# Reading a minibinder's interface with a Pseudovibrio phosphatase

The surface this binder covers is made mostly of loops, together with parts of helices and a stretch of strand, and it mixes exposed backbone with charged and hydrophobic side chains. It belongs to a low molecular weight phosphatase family protein from Pseudovibrio. The binder is a 64-residue minibinder that meets it mainly through two helices.

Target sequence: MQATNLLFVCQTNAFLSLLAEAYCNSIAGPEIRAFSAGPAPASAISKSAKKILFEQGLSEAGLEPKSWDIFALPHAPQPDFLVTLQITNEILLQPNWQVAPKVVHWQLNLNQFDGGSKMTKANATKLFNYISATIDRSLAAGFFSNYMARPPFDLKNIA

Starting binder: MRRRRLSRRDAEDAEFFFLIYLELQEELAENGSSSSSESRARRAKYRRLAKQARRQLRALIFSN

Here is the predicted structure of the unmutated complex.
């Protein structure tokens, strides 16, 4: 059985998209595979992400920032869904995918970080709680499994 | 660094990044015969991507 591939994207792939990958893979069944990437990957996973992973009991194994260009290569896992974790112009700069993924924009309120400060632990926890809850709802609703134009369940009754 | 015991999911991901790494090495070998500025830029990009794929693979296989 071929899994549905989710590619979570943020700018640097050092925090939120890595957490989304880790969390999604920790609770999804075998029909979903999560990866993460960014257009401008950092050199390493952020310390804030490591702290959240430890506190949540999630493994940091295999969580490294990487360019989304990797997923445009012919032999790479091909994204079925591109899940952007902020409102940005990143969609305008997408790689030339082999097969265009379906784009999903999960709106995040990042304005509270625009003060130029480093990510606080409290803000890091709020972002993780938001993304984990959004993943929980999306998986429970069958959002990623029903997109293939099957006759509908009523998604409102699944949530 | 110690080699981790891999879950099925981790092993499948390691295979993906290994194959990505091989693909990039093949592209680098093919492009290594050209001296054009476009070819040099493409080789630089592929080298960066290959390092990322290798880092991903190592992060799956080894623990800190």
């Amino acid at each position: 059985m071929q899994a549905t591939n989710l590619l979570f994207v943020c700018q640097t792939n050092a925090f939120l998209s890595l957490l989304a990958e880790a969390y999604c893979n920790s609770i999804a069944g075998p029909e979903i595979r999560a990866f993460s990437a960014g257009p401008a990957p950092a050199s390493a996973i952020s310390k804030s992400a490591k702290k959240i992973l430890f506190e949540q009991g999630l493994s940091e194994a295999g969580l490294e920032p990487k360019s989304w260009d990797i997923f445009a290569l012919p032999h790479a896992p091909q994204p079925d869904f591109l899940v952007t974790l902020q409102i940005t112009n990143e969609i305008l700069l997408q790689p030339n995918w082999q097969v265009a993924p379906k784009v999903v924009h999960w709106q995040l309120n990042l304005n509270q970080f625009d003060g130029g400060s480093k990510m606080t632990k409290a803000n890091a926890t709020k972002l993780f709680n938001y993304i984990s809850a959004t993943i929980d709802r999306s998986l429970a609703a069958g959002f990623f499994s029903n997109y293939m134009a099957r006759p509908p369940f009523d998604l409102k009754n699944i949530a | 660094m110690r080699r981790r015991r891999l879950s099925r999911r981790d092993a499948e991901d390691a295979e993906f990044f290994f194959l990505i790494y091989l693909e990039l090495q093949e592209e680098l070998a093919e492009n290594g015969s050209s001296s054009s500025s476009e070819s040099r830029a493409r080789r630089a990009k592929y080298r960066r991507l290959a390092k990322q794929a290798r880092r991903q693979l190592r992060a799956l296989i080894f623990s800190n």

Every structure and outcome here comes from a prediction model, with nothing measured in an assay. Each round mutates the incumbent, the best design so far, and is judged against it.

## 1. R4->M and R55->N

What happens when two binder arginines, in the opening loop and helix 2, are replaced together? The variant comes out behind in the prediction. In the incumbent, R4 rests on the target's A61, while R55 lies against E64 and hydrogen-bonds to the backbone of S43. The shorter asparagine may not reach that far, but the variant has no reliable placement, and neither mutation can be singled out.

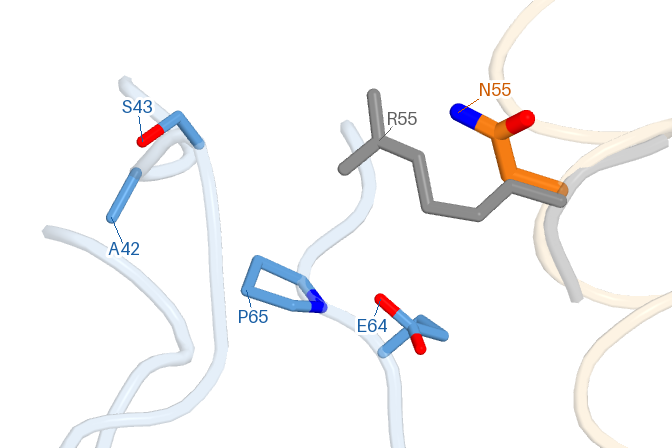
R55->N near the target's S43 and E64, with the old side chain gray, the new one orange and target residues blue. Here and below, any dashes link polar atoms that lie close in one sampled model; the text goes by what most predictions agree on, which may be fewer bonds.

## 2. Q56->H

Can histidine stand in for glutamine in helix 2? Predicted binding is weaker. Q56 hydrogen-bonds to the backbone of the target's G62 and leans on K66, whereas the H56 variant cannot be placed with confidence. A rigid ring may fit this loop less easily than a flexible amide.

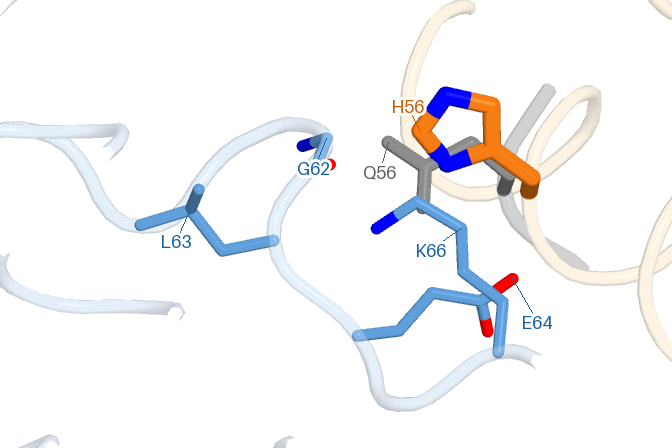
Q56->H beside the target's G62, E64 and K66.

## 3. L49->M and A59->M

How do two methionines fare in helix 2? They come out far behind in the prediction, with an uncertain pose. L49 sits against the target's D69 and I70. A59 touches G62 and E64, close enough for a backbone-to-backbone hydrogen bond with G62. A long side chain could crowd that approach, although this round cannot separate the two mutations.

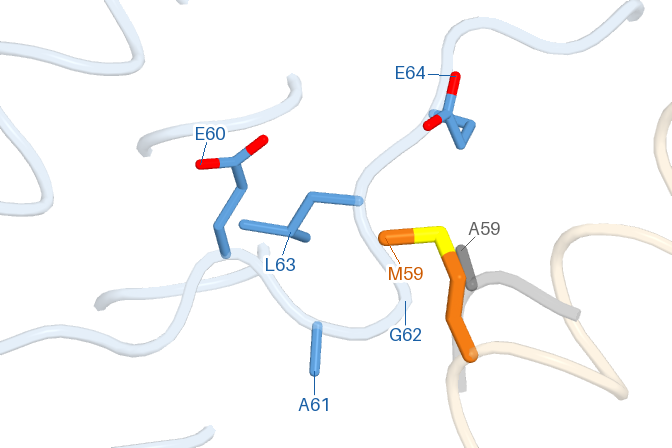
A59->M beside the target's G62, L63 and E64.

## 4. F17->N

What if an aromatic residue in helix 1 becomes small and polar? Predicted binding is much weaker, and the model settles on no dependable arrangement. F17 lies against the target's K66. Lysine has a long hydrocarbon stem that a ring can cover, and asparagine probably offers too little nonpolar surface to do the same.

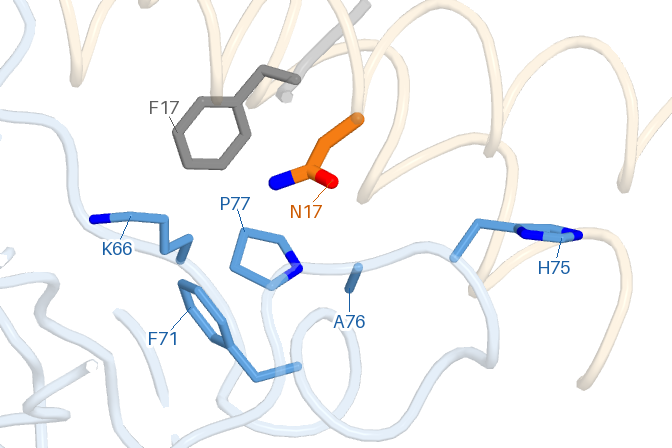
F17->N, laid onto the earlier design's pose, near the target's K66, F71 and A76.

## 5. R9->T

Does threonine serve in place of arginine in helix 1? The variant falls behind in the prediction and lacks a trustworthy pose. R9 hydrogen-bonds to the target's N25 and to the backbone of A28, G29 and I32. It also touches the similarly charged R33, but removing any repulsion there apparently cannot repay the loss of arginine's reach and hydrogen-bond donors.

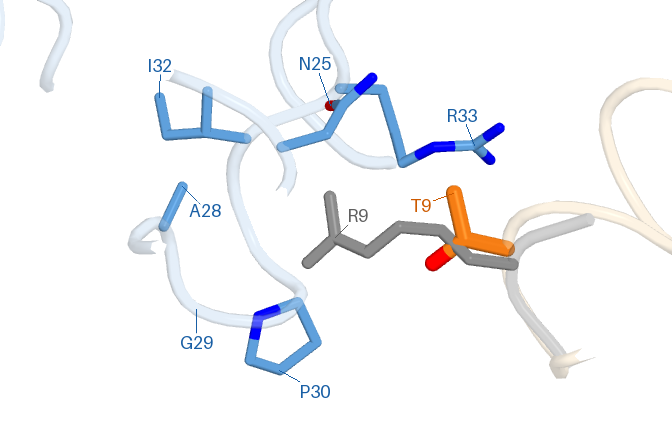
R9->T near the target's N25, A28, G29, I32 and R33.

## 6. L49->D and Q52->W

What do an acid and a large ring do to helix 2? Predicted binding weakens sharply, leaving the pose in doubt. Aspartate would put a negative charge beside the target's D69 and remove leucine's nonpolar contact with I70. Tryptophan would replace an amide that touches K66 and hydrogen-bonds to the backbone of S67. Either could account for the loss.

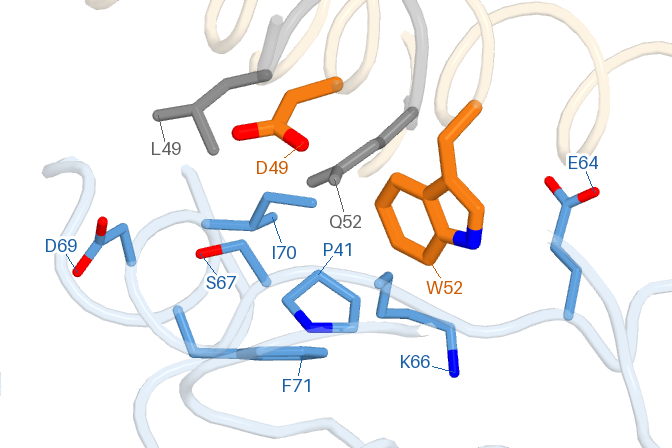
Q52->W and L49->D near the target's K66, S67, D69 and I70.

## 7. R4->Y

How does tyrosine fare in the binder's opening loop? It comes out behind in the prediction. R4 touches only the target's A61, and the variant's placement is too uncertain to show what Y4 does. That modest contact does not explain the result.

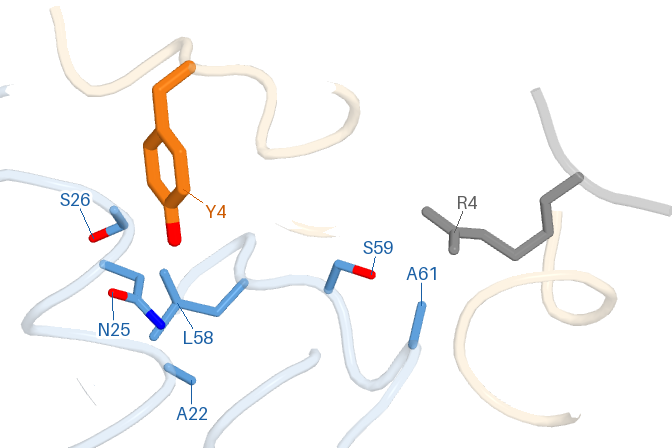
R4->Y, laid onto the earlier design's pose, near the target's N25, S59 and A61.

## 8. A59->S

What does adding a hydroxyl near the end of helix 2 do? Predicted binding is far stronger, and this variant becomes the incumbent. Like alanine, the binder's S59 rests on the target's E64 and hydrogen-bonds to the backbone of G62, but here it also hydrogen-bonds to E64. Serine probably suits this tight, polar spot by adding a donor with very little bulk. The gain comes despite the binder's R9 losing its bond to the backbone of G29.

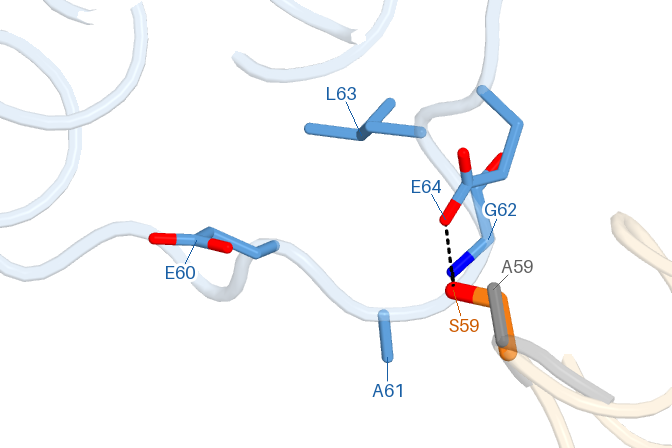
A59->S beside the target's G62 and E64.

## 9. L49->I

Is leucine interchangeable with its isomer in helix 2? The isoleucine variant comes out behind in the prediction. I49 still meets the target's D69 and I70, but in helix 1, F16 loses contact with the target's F35 and I20 with its I70. Branching next to the backbone may shift how the two helices sit on the surface.

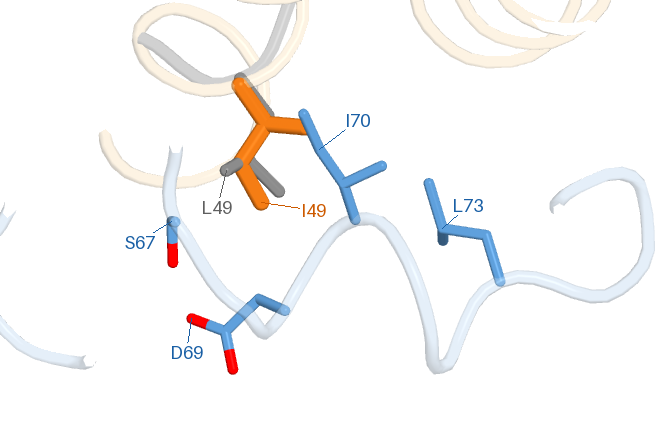
L49->I beside the target's D69, I70 and L73.

## 10. E12->Q and D13->N

What follows when two acids in helix 1 become amides? The pair comes out ahead in the prediction and joins S59 in the new incumbent. Both acids form salt bridges with the target's R33, and these disappear. Q12 only grazes R33, while N13 settles against the target's F35.

The binder's F16 now reaches R33, and its R9 no longer presses against that positive charge. This rearrangement may be worth more than the salt bridges, since exposed charges must give up favorable contact with water to pair. Neither mutation can take the credit alone.

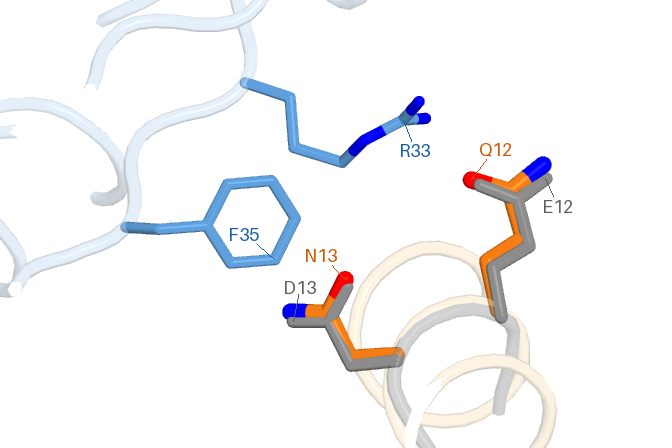
D13->N and E12->Q beside the target's R33 and F35.

## 11. L49->M and A53->V

What does more nonpolar bulk do in helix 2? Predicted binding stays about the same, so the incumbent remains. M49 keeps the target's D69 and I70 and adds L73, while V53 rests on I70, which alanine hardly reaches. Elsewhere, the binder's F17 and Q56 gain contacts with F35 and G62, but N13 leaves F35 and Q56 leaves E64. Methionine is tolerated at 49 in this setting, which casts suspicion on A59->M in round 3 without isolating it.

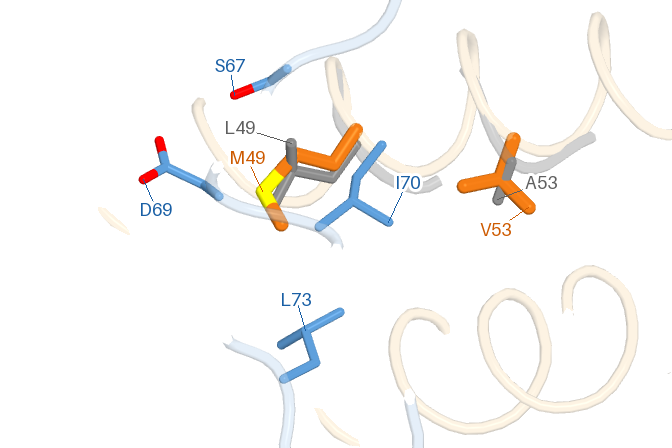
L49->M and A53->V beside the target's D69, I70 and L73.

## 12. F18->I and S34->N

How does the binder respond to one mutation in helix 1 and another in its connecting loop? The prediction is essentially level. Neither position has a lasting contact with the target before or after. The binder's N13 slips off the target's F35 at no evident cost.

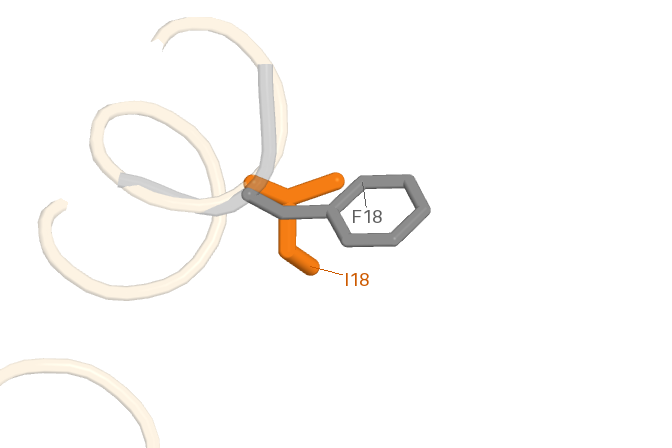
F18->I, with no target residue close enough to be drawn.

## 13. L6->M and Q56->V

What about methionine in the opening loop with valine in helix 2? Predicted binding holds roughly steady. Position 6 makes no consistent target contact either way. V56 gives up glutamine's hydrogen bonds to the backbone of the target's G62 and E64, yet fits against G62, E64 and K66. Set beside round 2, this suggests that fit matters more at 56 than hydrogen bonding.

Other contacts shift too: the binder's F17 and L60 gain F35 and A61, while R4 leaves A61, N13 leaves F35 and R55 loses its salt bridge with E64.

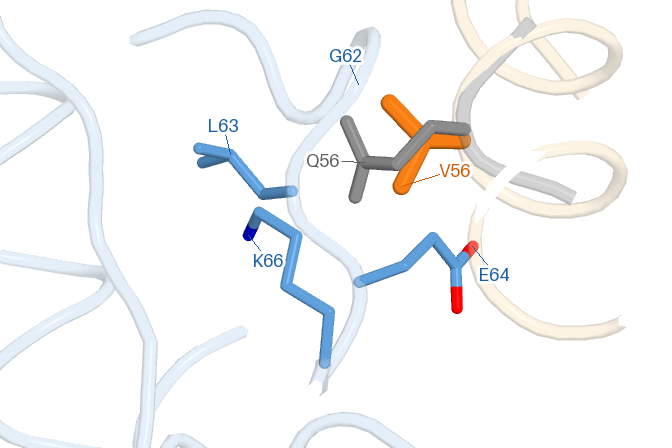
Q56->V beside the target's G62, E64 and K66.

## 14. N64->D

What does an acidic side chain do at the binder's last position? It makes no real difference to the prediction. Neither residue stays in touch with the target. The binder's R9 moves near the target's positive R33 again, without an apparent penalty.

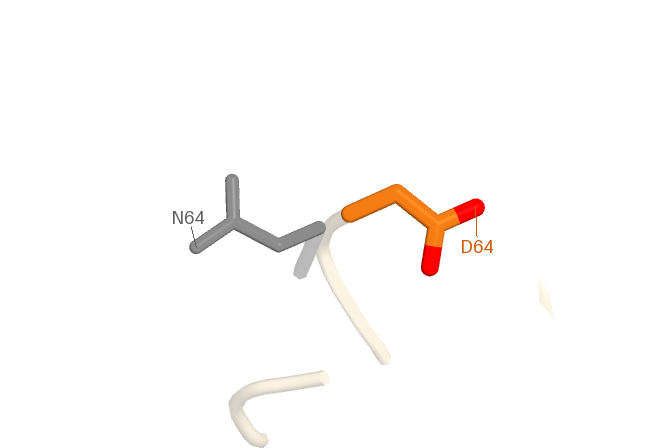
N64->D, with no target residue near enough to show.

## 15. D10->S

How does serine compare with aspartate early in helix 1? The two come out about even in the prediction, and neither holds a target contact. The binder's R9 and S59 regain hydrogen bonds to the target's G29 backbone and E64, and F17 replaces N13 against F35. These contacts evidently come and go without deciding the outcome.

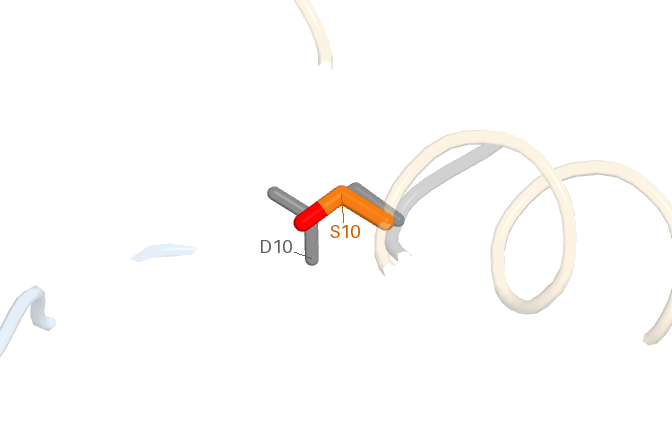
D10->S, with no target residue within drawing range.

## 16. E27->Q and R42->E

What if a charge is removed in helix 1 and another reversed in helix 2? Predicted binding is much as before. Neither position engages the target steadily in either form, which probably explains the indifference.

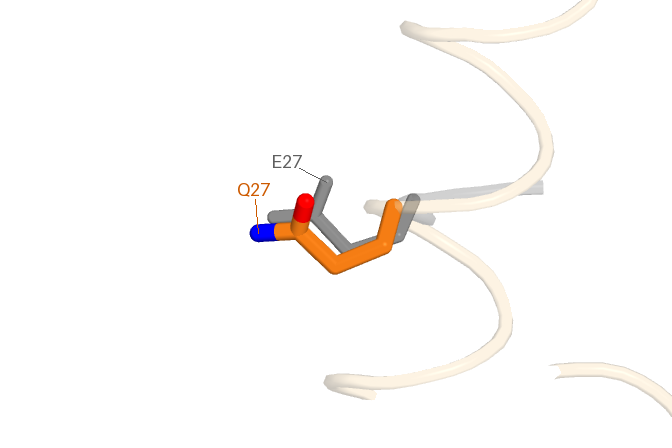
E27->Q, with no target residue close enough to appear.

## 17. N13->T

Can threonine take asparagine's place in helix 1? It roughly ties with the incumbent in the prediction. T13 only brushes the target's F35, where N13 rests, while the binder's R9 gains hydrogen bonds to the backbone of A28 and G29. Either small, neutral side chain seems acceptable here.

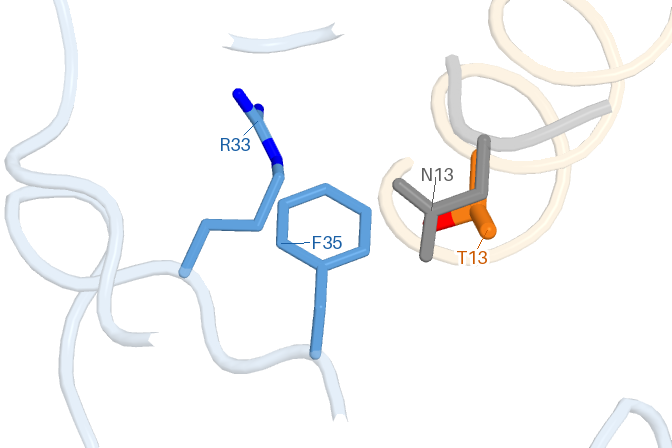
N13->T beside the target's R33 and F35.

## 18. Q12->W

What does a large aromatic ring do at this helix 1 position? Predicted binding is weaker. W12 lies against the target's R33, which glutamine scarcely touches. The binder's R9, E23 and Q56 also gain contacts with N25, P74 and G62, but Q56 loses both its packing and its backbone hydrogen bond with E64. The ring may nudge the binder away from that residue, though Q56 loses the same contacts harmlessly in round 11, so the explanation is incomplete.

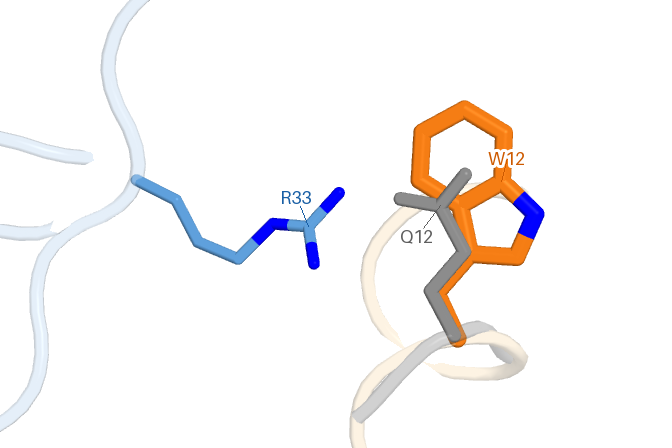
Q12->W beside the target's R33.

## What this target wants

The best design is the incumbent from round 10, carrying A59->S, E12->Q and D13->N. Its modelled interface is confident, and its predicted binding is far stronger than the starting binder's.

Final binder: MRRRRLSRRDAQNAEFFFLIYLELQEELAENGSSSSSESRARRAKYRRLAKQARRQLRSLIFSN

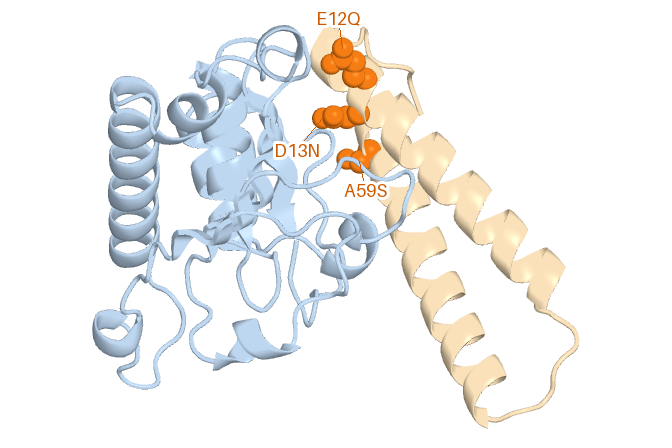
The whole final complex, with the target pale blue, the binder pale orange and side chains that differ from the start as orange spheres.

Along helix 2, the predictions favor a close fit to the target's loop from G62 to S67. Serine at binder position 59 gives the clearest gain, and it keeps its bond to the G62 backbone in the final model, though its bond to E64 is intermittent. Position 56 accepts glutamine or, alongside L6->M, valine, but histidine fares worse. Position 49 suits leucine against the target's D69 and I70, or methionine when paired with V53. The binder's Q52 and R55 hydrogen-bond to target backbone, and its K45 and R55 pair with D69 and E64, although none is tested alone.

Along helix 1, the predictions favor a long hydrogen-bond donor, R9, reaching the target's N25 and I32 backbone, and an aromatic F17 against K66. Facing the target's R33 and F35, they prefer modest, neutral side chains at 12 and 13 to the original pair of acids. The binder's F16, I20 and L24 supply further nonpolar contact, and R4 is best kept for reasons the contacts leave unclear.

The single mutations to avoid are R4->Y, R9->T, Q12->W, F17->N, L49->I and Q56->H. Bulk at 52 or 59 and an acid at 49 are suspect, but appear only in pairs. Positions away from the interface offer freedom and no predicted gain.